Target: a bacterial DUF7669 domain-containing protein, with the sequence MGAKEEVLAAAKIVIKSRGINEFAVGEVIQYMQKNKTKYKEPTIRSQIVSRCCVNSPKHHDDQYKYFKRIRKNTYKILEF

Starting antibody Fv, numbered sequentially along each chain: VH: EVQLVESGGGLVQPGGSLRLSCAASGFTFSSSSMSWVRQAPGKGLEWVSVIDILGDTYYADSVKGRFTISRHNSKNTLYLQMNSLRAEDTAVYYCARRHVYIYVWGQGTTVTVSS VL: DIVMTQSPSFLSASVGDRVTITCRASQGIDSYDLAWYQQKPGKAPKLLIYAASSLESGVPSRFSGSGSGTEFTLTISSLQPEDFATYYCQQHSLFLRLTFGQGTKLEIK

Structure prediction before any mutation:
């Protein structure tokens, strides 16, 4: 399971515990760190805000459509 | 060319079971969420179920507990196991490839539940 | 679940007319989560509009989508004979659950 898959799985857990399809980057990082992920915080953050985010300011050739930023520091999970 | 071909529809009595299959080609099957959408005669579209790329499954309330979606990635095949069938399950069942939106639909397979 | 209500359920119009179909959501949704589909008799649906206002590849420019929050519209600027179909709006905002509007059947006079 690579970084993007682990981040997606963690985000699913966070939104399920909240009861709403919204999460902050820090919530996913905190969950993954509590569960002893091998990935460093900058890698996790990059997956959420950039690599797997459809409205990221950066263009990525290998962008995955997992997340969308819906307001400041708030993301939702898209269809996966 | 992306193709989805459903099969396994037919006539079945209330309380019976049926298994639908959807053969997929022309894309990386394991990287797509797959869904079933149904349409009763003369009625609108109703989402039934989805299986995501992590293998998690979600169901409409009307079928939860009776239907099971599954996939076999090495066979490029999506399944819908339908148990405890009811008359209101009578519909054309479409296999759908989802990647945010439904870009590709199959032509459908017909399930008729009647005594 | 989010209930999607379309209006009108049935519409009859002449070739060349401007047609507007409305979709209302029971609660506010992200425009990114809203799509429109066209279904001709005996055929599977086809995606027309995604992200509320973006045209899918191969869709004629006479089709357009707009709206935000709880109200969205599909407009056909000059109706053509081939536009005879049923139109559905669809959302996917909550836990990957989809809901469709009940459909709008468009007949050409």
């Amino acid at each position: 399971m690579g970084a993007k898959e682990e981040v997606l799985a963690a985000a699913k857990i966070v939104i399920k515990s909240r009861g709403i399809n919204e999460f902050a980057v820090g919530e996913v990082i905190q969950y993954m760190q509590k569960n002893k992920t091998k990935y460093k915080e900058p890698t996790i953050r990059s997956q959420i805000v950039s690599r797997c985010c459809v409205n990221s300011p950066k263009h990525h050739d290998d962008q995955y459509k997992y997340f969308k930023r819906i307001r400041k520091n708030t993301y939702k999970i898209l269809e996966f | 060319e992306v193709q989805l071909v459903e099969s396994g529809g037919g006539l079945v009595q209330p309380g019976g079971s049926l298994r639908l299959s959807c053969a997929a080609s022309g894309f990386t099957f394991s990287s797509s969420s797959m869904s079933w959408v149904r349409q009763a005669p003369g009625k609108g579209l109703e989402w039934v179920s989805v299986i995501d790329i992590l293998g998690d499954t979600y169901y409409a309330d009307s079928v939860k507990g009776r239907f099971t979606i599954s996939r076999h990635n090495s066979k490029n095949t999506l399944y819908l196991q339908m148990n405890s069938l009811r008359a209101e399950d009578t519909a054309v069942y479409y296999c759908a490839r989802r990647h945010v939106y439904i870009y590709v639909w199959g032509q459908g397979t017909t399930v008729t539940v009647s005594s | 679940d989010i209930v999607m209500t379309q209006s009108p359920s049935f519409l009859s119009a002449s070739v060349g007319d401007r047609v507007t179909i409305t979709c209302r959501a029971s609660q506010g949704i992200d425009s990114y989560d809203l799509a429109w589909y066209q279904q001709k008799p005996g055929k599977a649906p086809k995606l027309l509009i995604y992200a509320a206002s973006s045209l899918e590849s191969g869709v004629p420019s006479r089709f357009s989508g707009s709206g935000s929050g709880t109200e969205f519209t599909l407009t056909i600027s000059s109706l053509q004979p081939e536009d005879f179909a049923t139109y559905y709006c669809q959302q996917h905002s909550l836990f990957l659950r989809l809901t469709f509007g009940q459909g709008t059947k468009l007949e050409i006079k």

All structures and effects on binding here are presumably reasonable guesses from a structure prediction model; none was measured.

The first step was light D30N/H92E. Light D30, in CDR-L1, formed a salt bridge with target K68, while light H92, in CDR-L3, had no regular partner on the target. The variant came out behind the start in the prediction and could not be placed reliably. An amide cannot replace an acid in a salt bridge, which may have mattered, though E92 could also have been responsible.

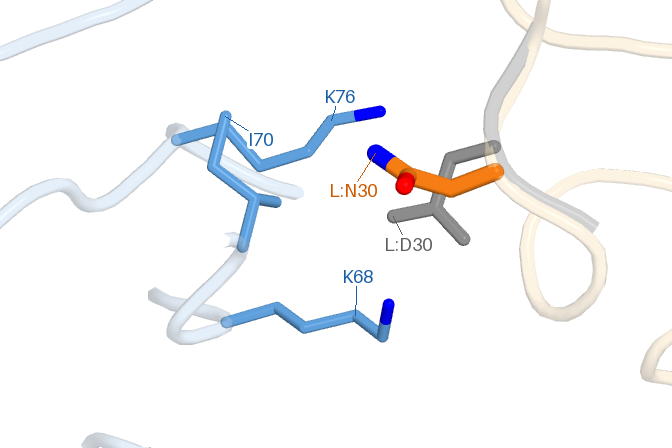
Light D30N overlaid on the earlier pose near target K68, I70 and K76, with the old side chain gray, the new one orange and target residues blue. Only one of the repeated predictions is pictured each time, with dashes for its possible hydrogen bonds; the discussion ignores those that don't recur across predictions.

Next came heavy D52L with light Y32I. Heavy D52, in CDR-H2, paired with target K12 and touched F80; light Y32 lay against target K68 and L78. These mutations were expected to hurt, and the binding position became uncertain. Losing either the charge pair or the broad aromatic face could explain this.

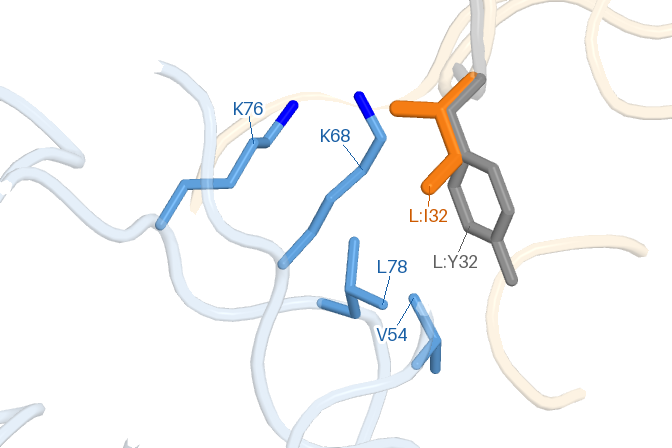
Light Y32I overlaid on the earlier pose, with target V54, K68, K76 and L78.

Heavy Y58D with light D30S replaced a CDR-H2 tyrosine that hydrogen-bonded to target K12 and the aspartate paired with target K68. The prediction put this variant behind the start. No dependable complex emerged, so any charge gained near K12 apparently failed to make up for what was removed.

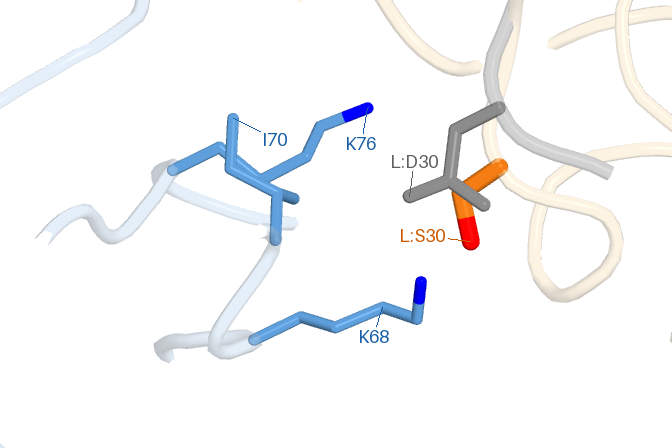
Light D30S overlaid on the earlier pose, beside target K68, I70 and K76.

The fourth step combined heavy H99Y and light L96F. Heavy H99, in CDR-H3, rested against target K65, and light L96, in CDR-L3, against target F80. The pair came out far ahead in the prediction and was carried forward. Heavy Y99 hydrogen-bonded to the K65 backbone and also reached L78, while light F96 touched K16 as well as F80. Heavy S33 and I53 picked up target E79, and light L94 met target I20. The larger rings probably filled the interface better, although their separate contributions were unknown.

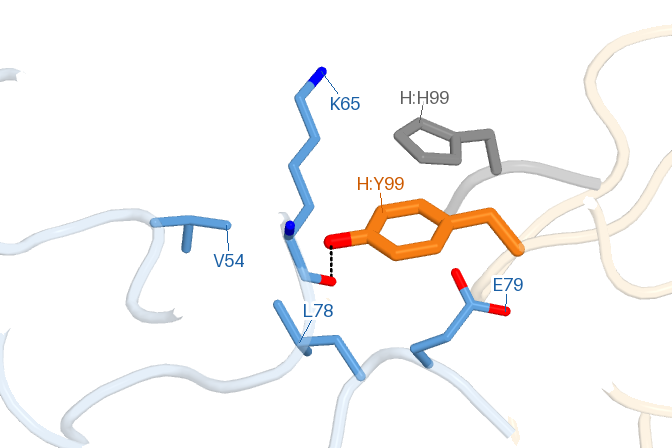
Heavy H99Y among target V54, K65, L78 and E79.

Heavy S33H/V100I followed. Heavy S33, in CDR-H1, hydrogen-bonded to target E79 and the F80 backbone, and heavy V100 touched target L78. The mutations were expected to hurt badly, leaving no trustworthy pose. Histidine may have been too bulky for the serine's place at the target's C-terminus, but the effect of I100 could not be separated out.

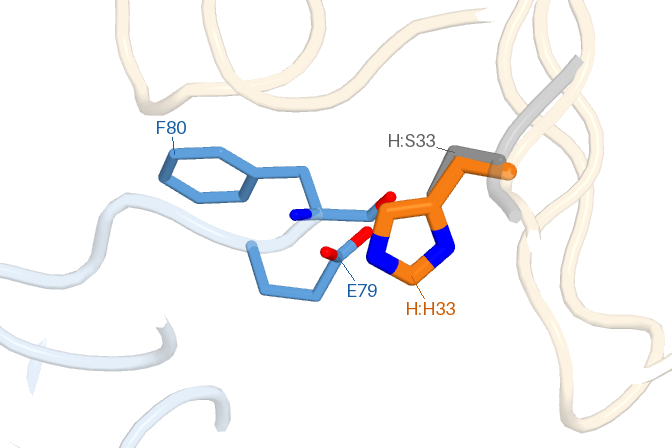
Heavy S33H overlaid on the earlier pose, next to target E79 and F80.

In heavy Y58M with light L94D, the outgoing tyrosine now leaned on target K16, and the leucine on target I20. Predicted binding was about level with the best design so far, which was retained. Heavy M58 and V50 met target F80, while light D94 found no lasting contact and light H92 lost touch with F80. Gains and losses may have cancelled.

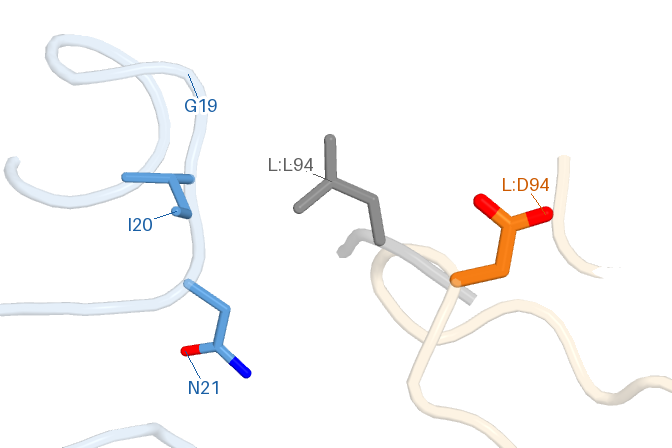
Light L94D near target G19, I20 and N21.

Heavy I53H with light F96M altered an isoleucine nestled against target L8, Y66 and E79, and the ring touching target K16 and F80. This variant fell far behind in the prediction, and its placement was unreliable. A polar histidine plausibly suited the greasy L8/Y66 patch poorly, and flexible methionine may not have filled the ring's space.

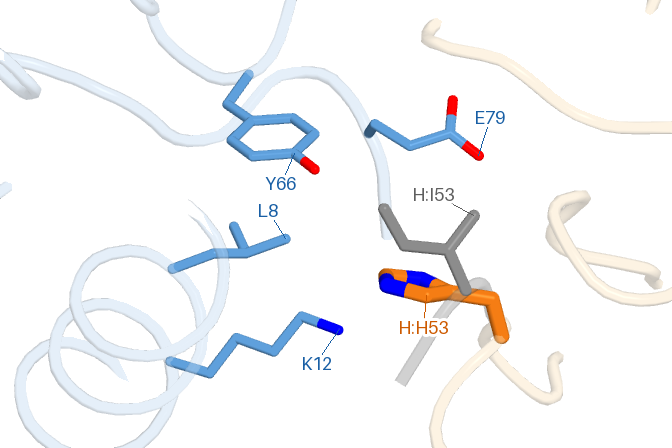
Heavy I53H with target L8, K12, Y66 and E79.

The eighth step was heavy Y99N with light F96L. The tyrosine held target K65 and L78, and the phenylalanine contacted target K16 and F80. A large loss of binding was predicted. Heavy N99 only grazed K65 and E79, and light L96 kept no consistent contact. Both side chains seemed too small to do the work of the rings.

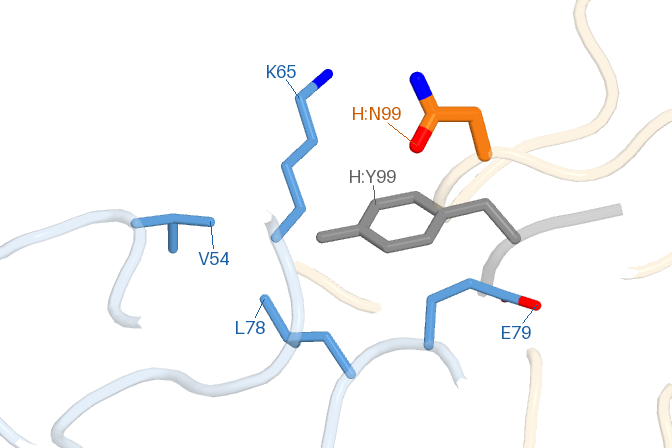
Heavy Y99N beside target V54, K65, L78 and E79.

Heavy Y58L was then paired with light D30E. Heavy Y58 touched target K16, and light D30 by now bridged target K68 and K76. The combination came out far behind in the prediction, without a well-defined complex. Glutamate kept the charge, so its extra length or the branched leucine may have been the difficulty.

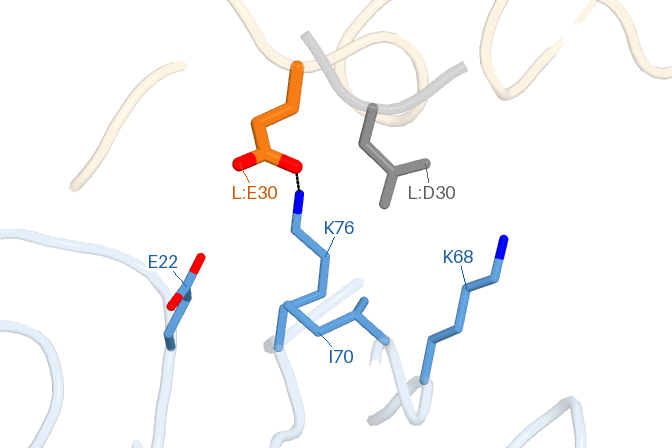
Light D30E near target E22, K68, I70 and K76.

Heavy Y99N with light D30S replaced the ring against target K65 and L78 and the acid between target K68 and K76. It was expected to hurt greatly, and the model could not settle on a pose. Removing hydrophobic contact and charge pairing together probably left too little to orient the antibody.

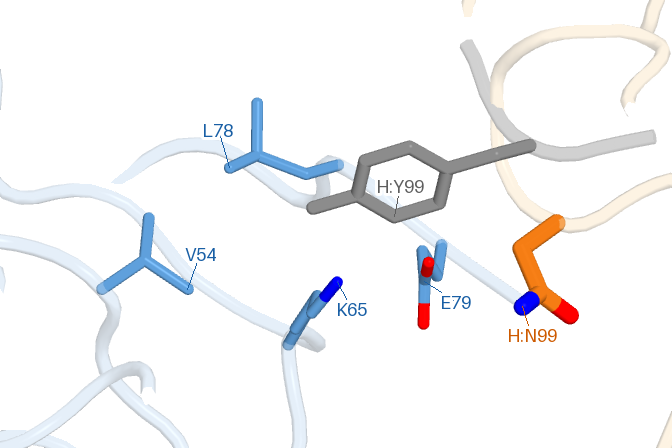
Heavy Y99N with target V54, K65, L78 and E79.

Light Y32L/F95N changed the tyrosine lying on target K68 and L78 and the CDR-L3 phenylalanine covering target I15, K16 and G19. The prediction placed it far behind the best design so far. No reliable arrangement remained, perhaps because smaller side chains left these nonpolar surfaces uncovered.

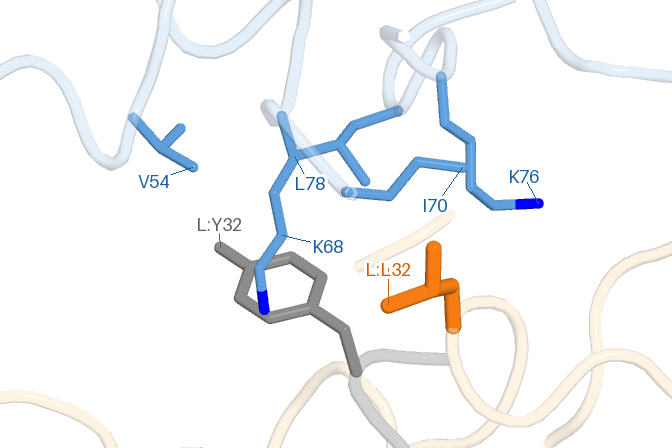
Light Y32L among target V54, K68, I70, K76 and L78.

The twelfth step was heavy S33K/D52E. The serine hydrogen-bonded to target E79 and F80, and the aspartate paired with target K12 while touching F80. The mutations were expected to do substantial harm, and docking became uncertain. Although the new charges looked complementary to E79 and K12, longer side chains may have crowded the target's C-terminus.

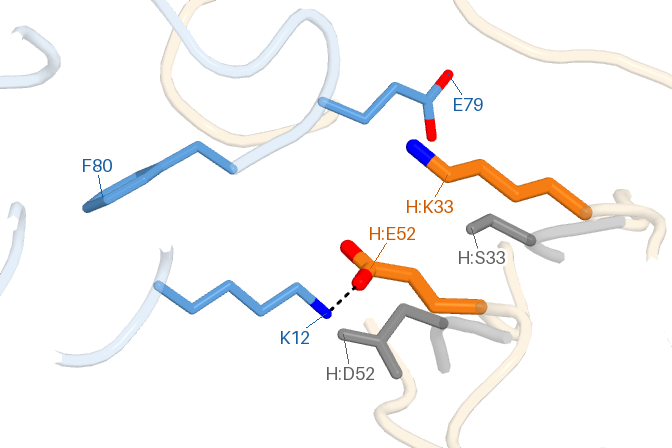
Heavy S33K and D52E around target K12, E79 and F80.

Heavy D52G/Y58M removed that same aspartate, with its contacts to target K12 and F80, and the tyrosine against target K16. This variant came out far ahead in the prediction and became the best design so far. Heavy G52 hardly met F80, but heavy M58 and V50 both contacted it. New hydrogen bonds joined the heavy I53 backbone to the F80 backbone, and the heavy S33 backbone to target E79. Glycine probably made room for the target's tail, which would also fit the setbacks with leucine and glutamate there. Y58M had been neutral alongside light L94D, hinting that glycine mattered, but neither mutation was tested alone.

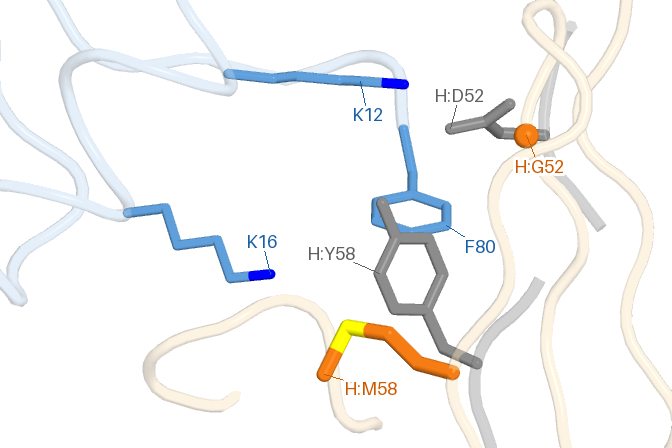
Heavy Y58M and D52G with target K12, K16 and F80.

On this background came heavy V50I/Y99K. The valine touched target F80, and the tyrosine contacted target K65, L78 and E79, with a hydrogen bond to the K65 backbone. The pair dropped far behind in the prediction. Heavy I50 still met F80, but heavy K99 merely brushed K65 and E79, and light D30 lost its bridge to target K68. Lysine likely could not reproduce the ring's flat surface.

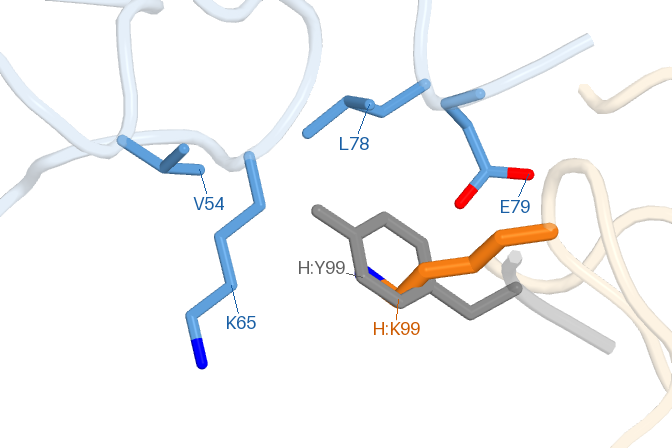
Heavy Y99K near target V54, K65, L78 and E79.

Heavy Y99S/V100I changed the same tyrosine on target K65, L78 and E79, plus the neighbouring valine on L78. It was expected to hurt. Heavy S99 scarcely reached L78, whereas heavy I100 kept that contact and added a hydrogen bond between the backbones. The bridge from light D30 to target K68 was again lost. The new bond apparently did not compensate for the missing ring.

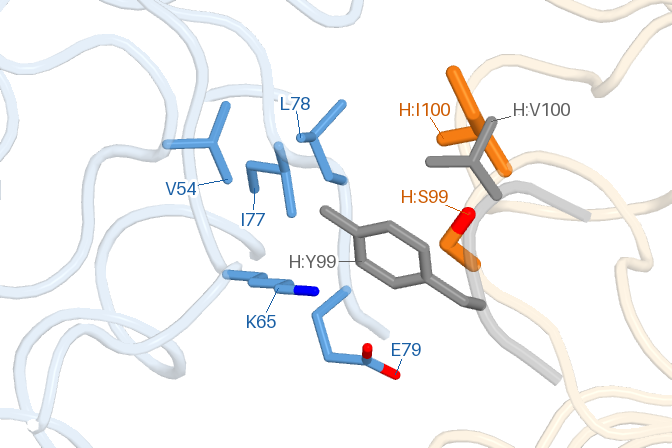
Heavy Y99S and V100I with target V54, K65, I77, L78 and E79.

In heavy S32R/L54N, the CDR-H1 serine only skimmed target E79, while the CDR-H2 leucine sat against E5, L8 and A9 of a target helix. The variant came out behind in the prediction. Heavy R32 formed a salt bridge with E79 and heavy N54 hydrogen-bonded to target K12, but the leucine's helix contacts were gone. These polar links were probably worth less than the hydrophobic contact given up.

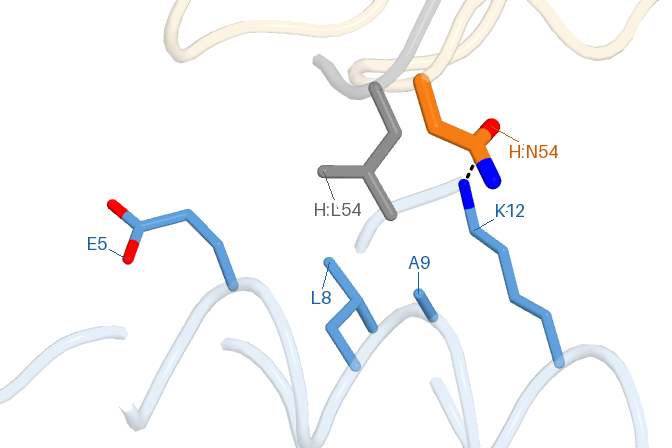
Heavy L54N beside target E5, L8, A9 and K12.

Light D30E/L94F changed the aspartate bridging target K68 and K76 and a leucine that no longer held any regular contact. The mutations were expected to hurt considerably. Light E30 paired only with K76, light F94 made glancing contact with target I15 and N21, and the heavy S33 backbone lost its bond to target E79. Aspartate's shorter reach may have suited the lysine pair better, though the new ring could also have shifted the fit.

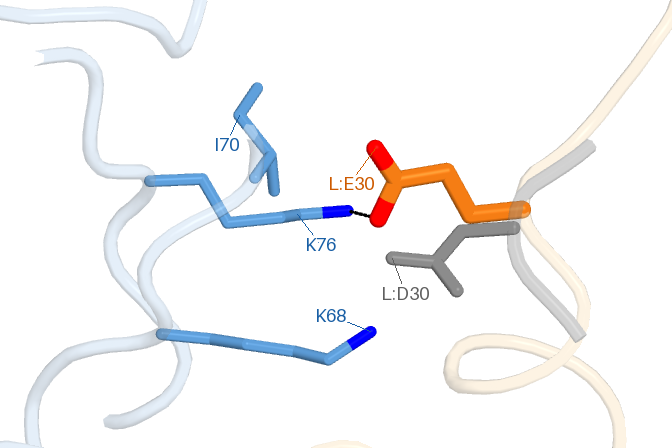
Light D30E with target K68, I70 and K76.

The best design overall came from step 13 and carried heavy D52G/Y58M/H99Y and light L96F. It came out far ahead of the start in the prediction, with a confidently modelled interface.

Final sequence: VH: EVQLVESGGGLVQPGGSLRLSCAASGFTFSSSSMSWVRQAPGKGLEWVSVIGILGDTMYADSVKGRFTISRHNSKNTLYLQMNSLRAEDTAVYYCARRYVYIYVWGQGTTVTVSS VL: DIVMTQSPSFLSASVGDRVTITCRASQGIDSYDLAWYQQKPGKAPKLLIYAASSLESGVPSRFSGSGSGTEFTLTISSLQPEDFATYYCQQHSLFFRLTFGQGTKLEIK

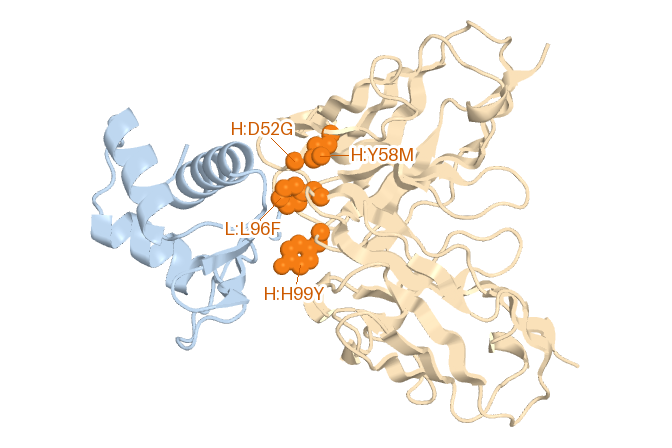
The whole final complex, with the target pale blue, the binder pale orange and side chains that differ from the start as orange spheres.

Taken together, the predictions favored a binder that enclosed the target's C-terminal L78, E79 and F80. That meant small residues at heavy 33 and 52, serine and glycine, with hydrogen bonds from heavy S33 and the I53 backbone, and nonpolar heavy V50, M58 and light F96 around F80. They also favored aromatic rings: heavy Y99 across target K65, L78 and E79, light Y32 against target V54, K68 and L78, and light F95 and F96 near target I15. Aliphatic heavy I53 and L54 suited the patch around target L8. Aspartates matched the target's lysines, with light D30 serving K68 and K76, light D33 serving K76, and heavy D56 serving K12.

The predictions disfavored bulk at heavy 33 or 52, replacing those rings, polar residues at heavy 53 or 54, and any tested substitute for light D30, even glutamate. Because every step changed two residues, these preferences remained inferences, best supported where they recurred, as at heavy 99 and light 30.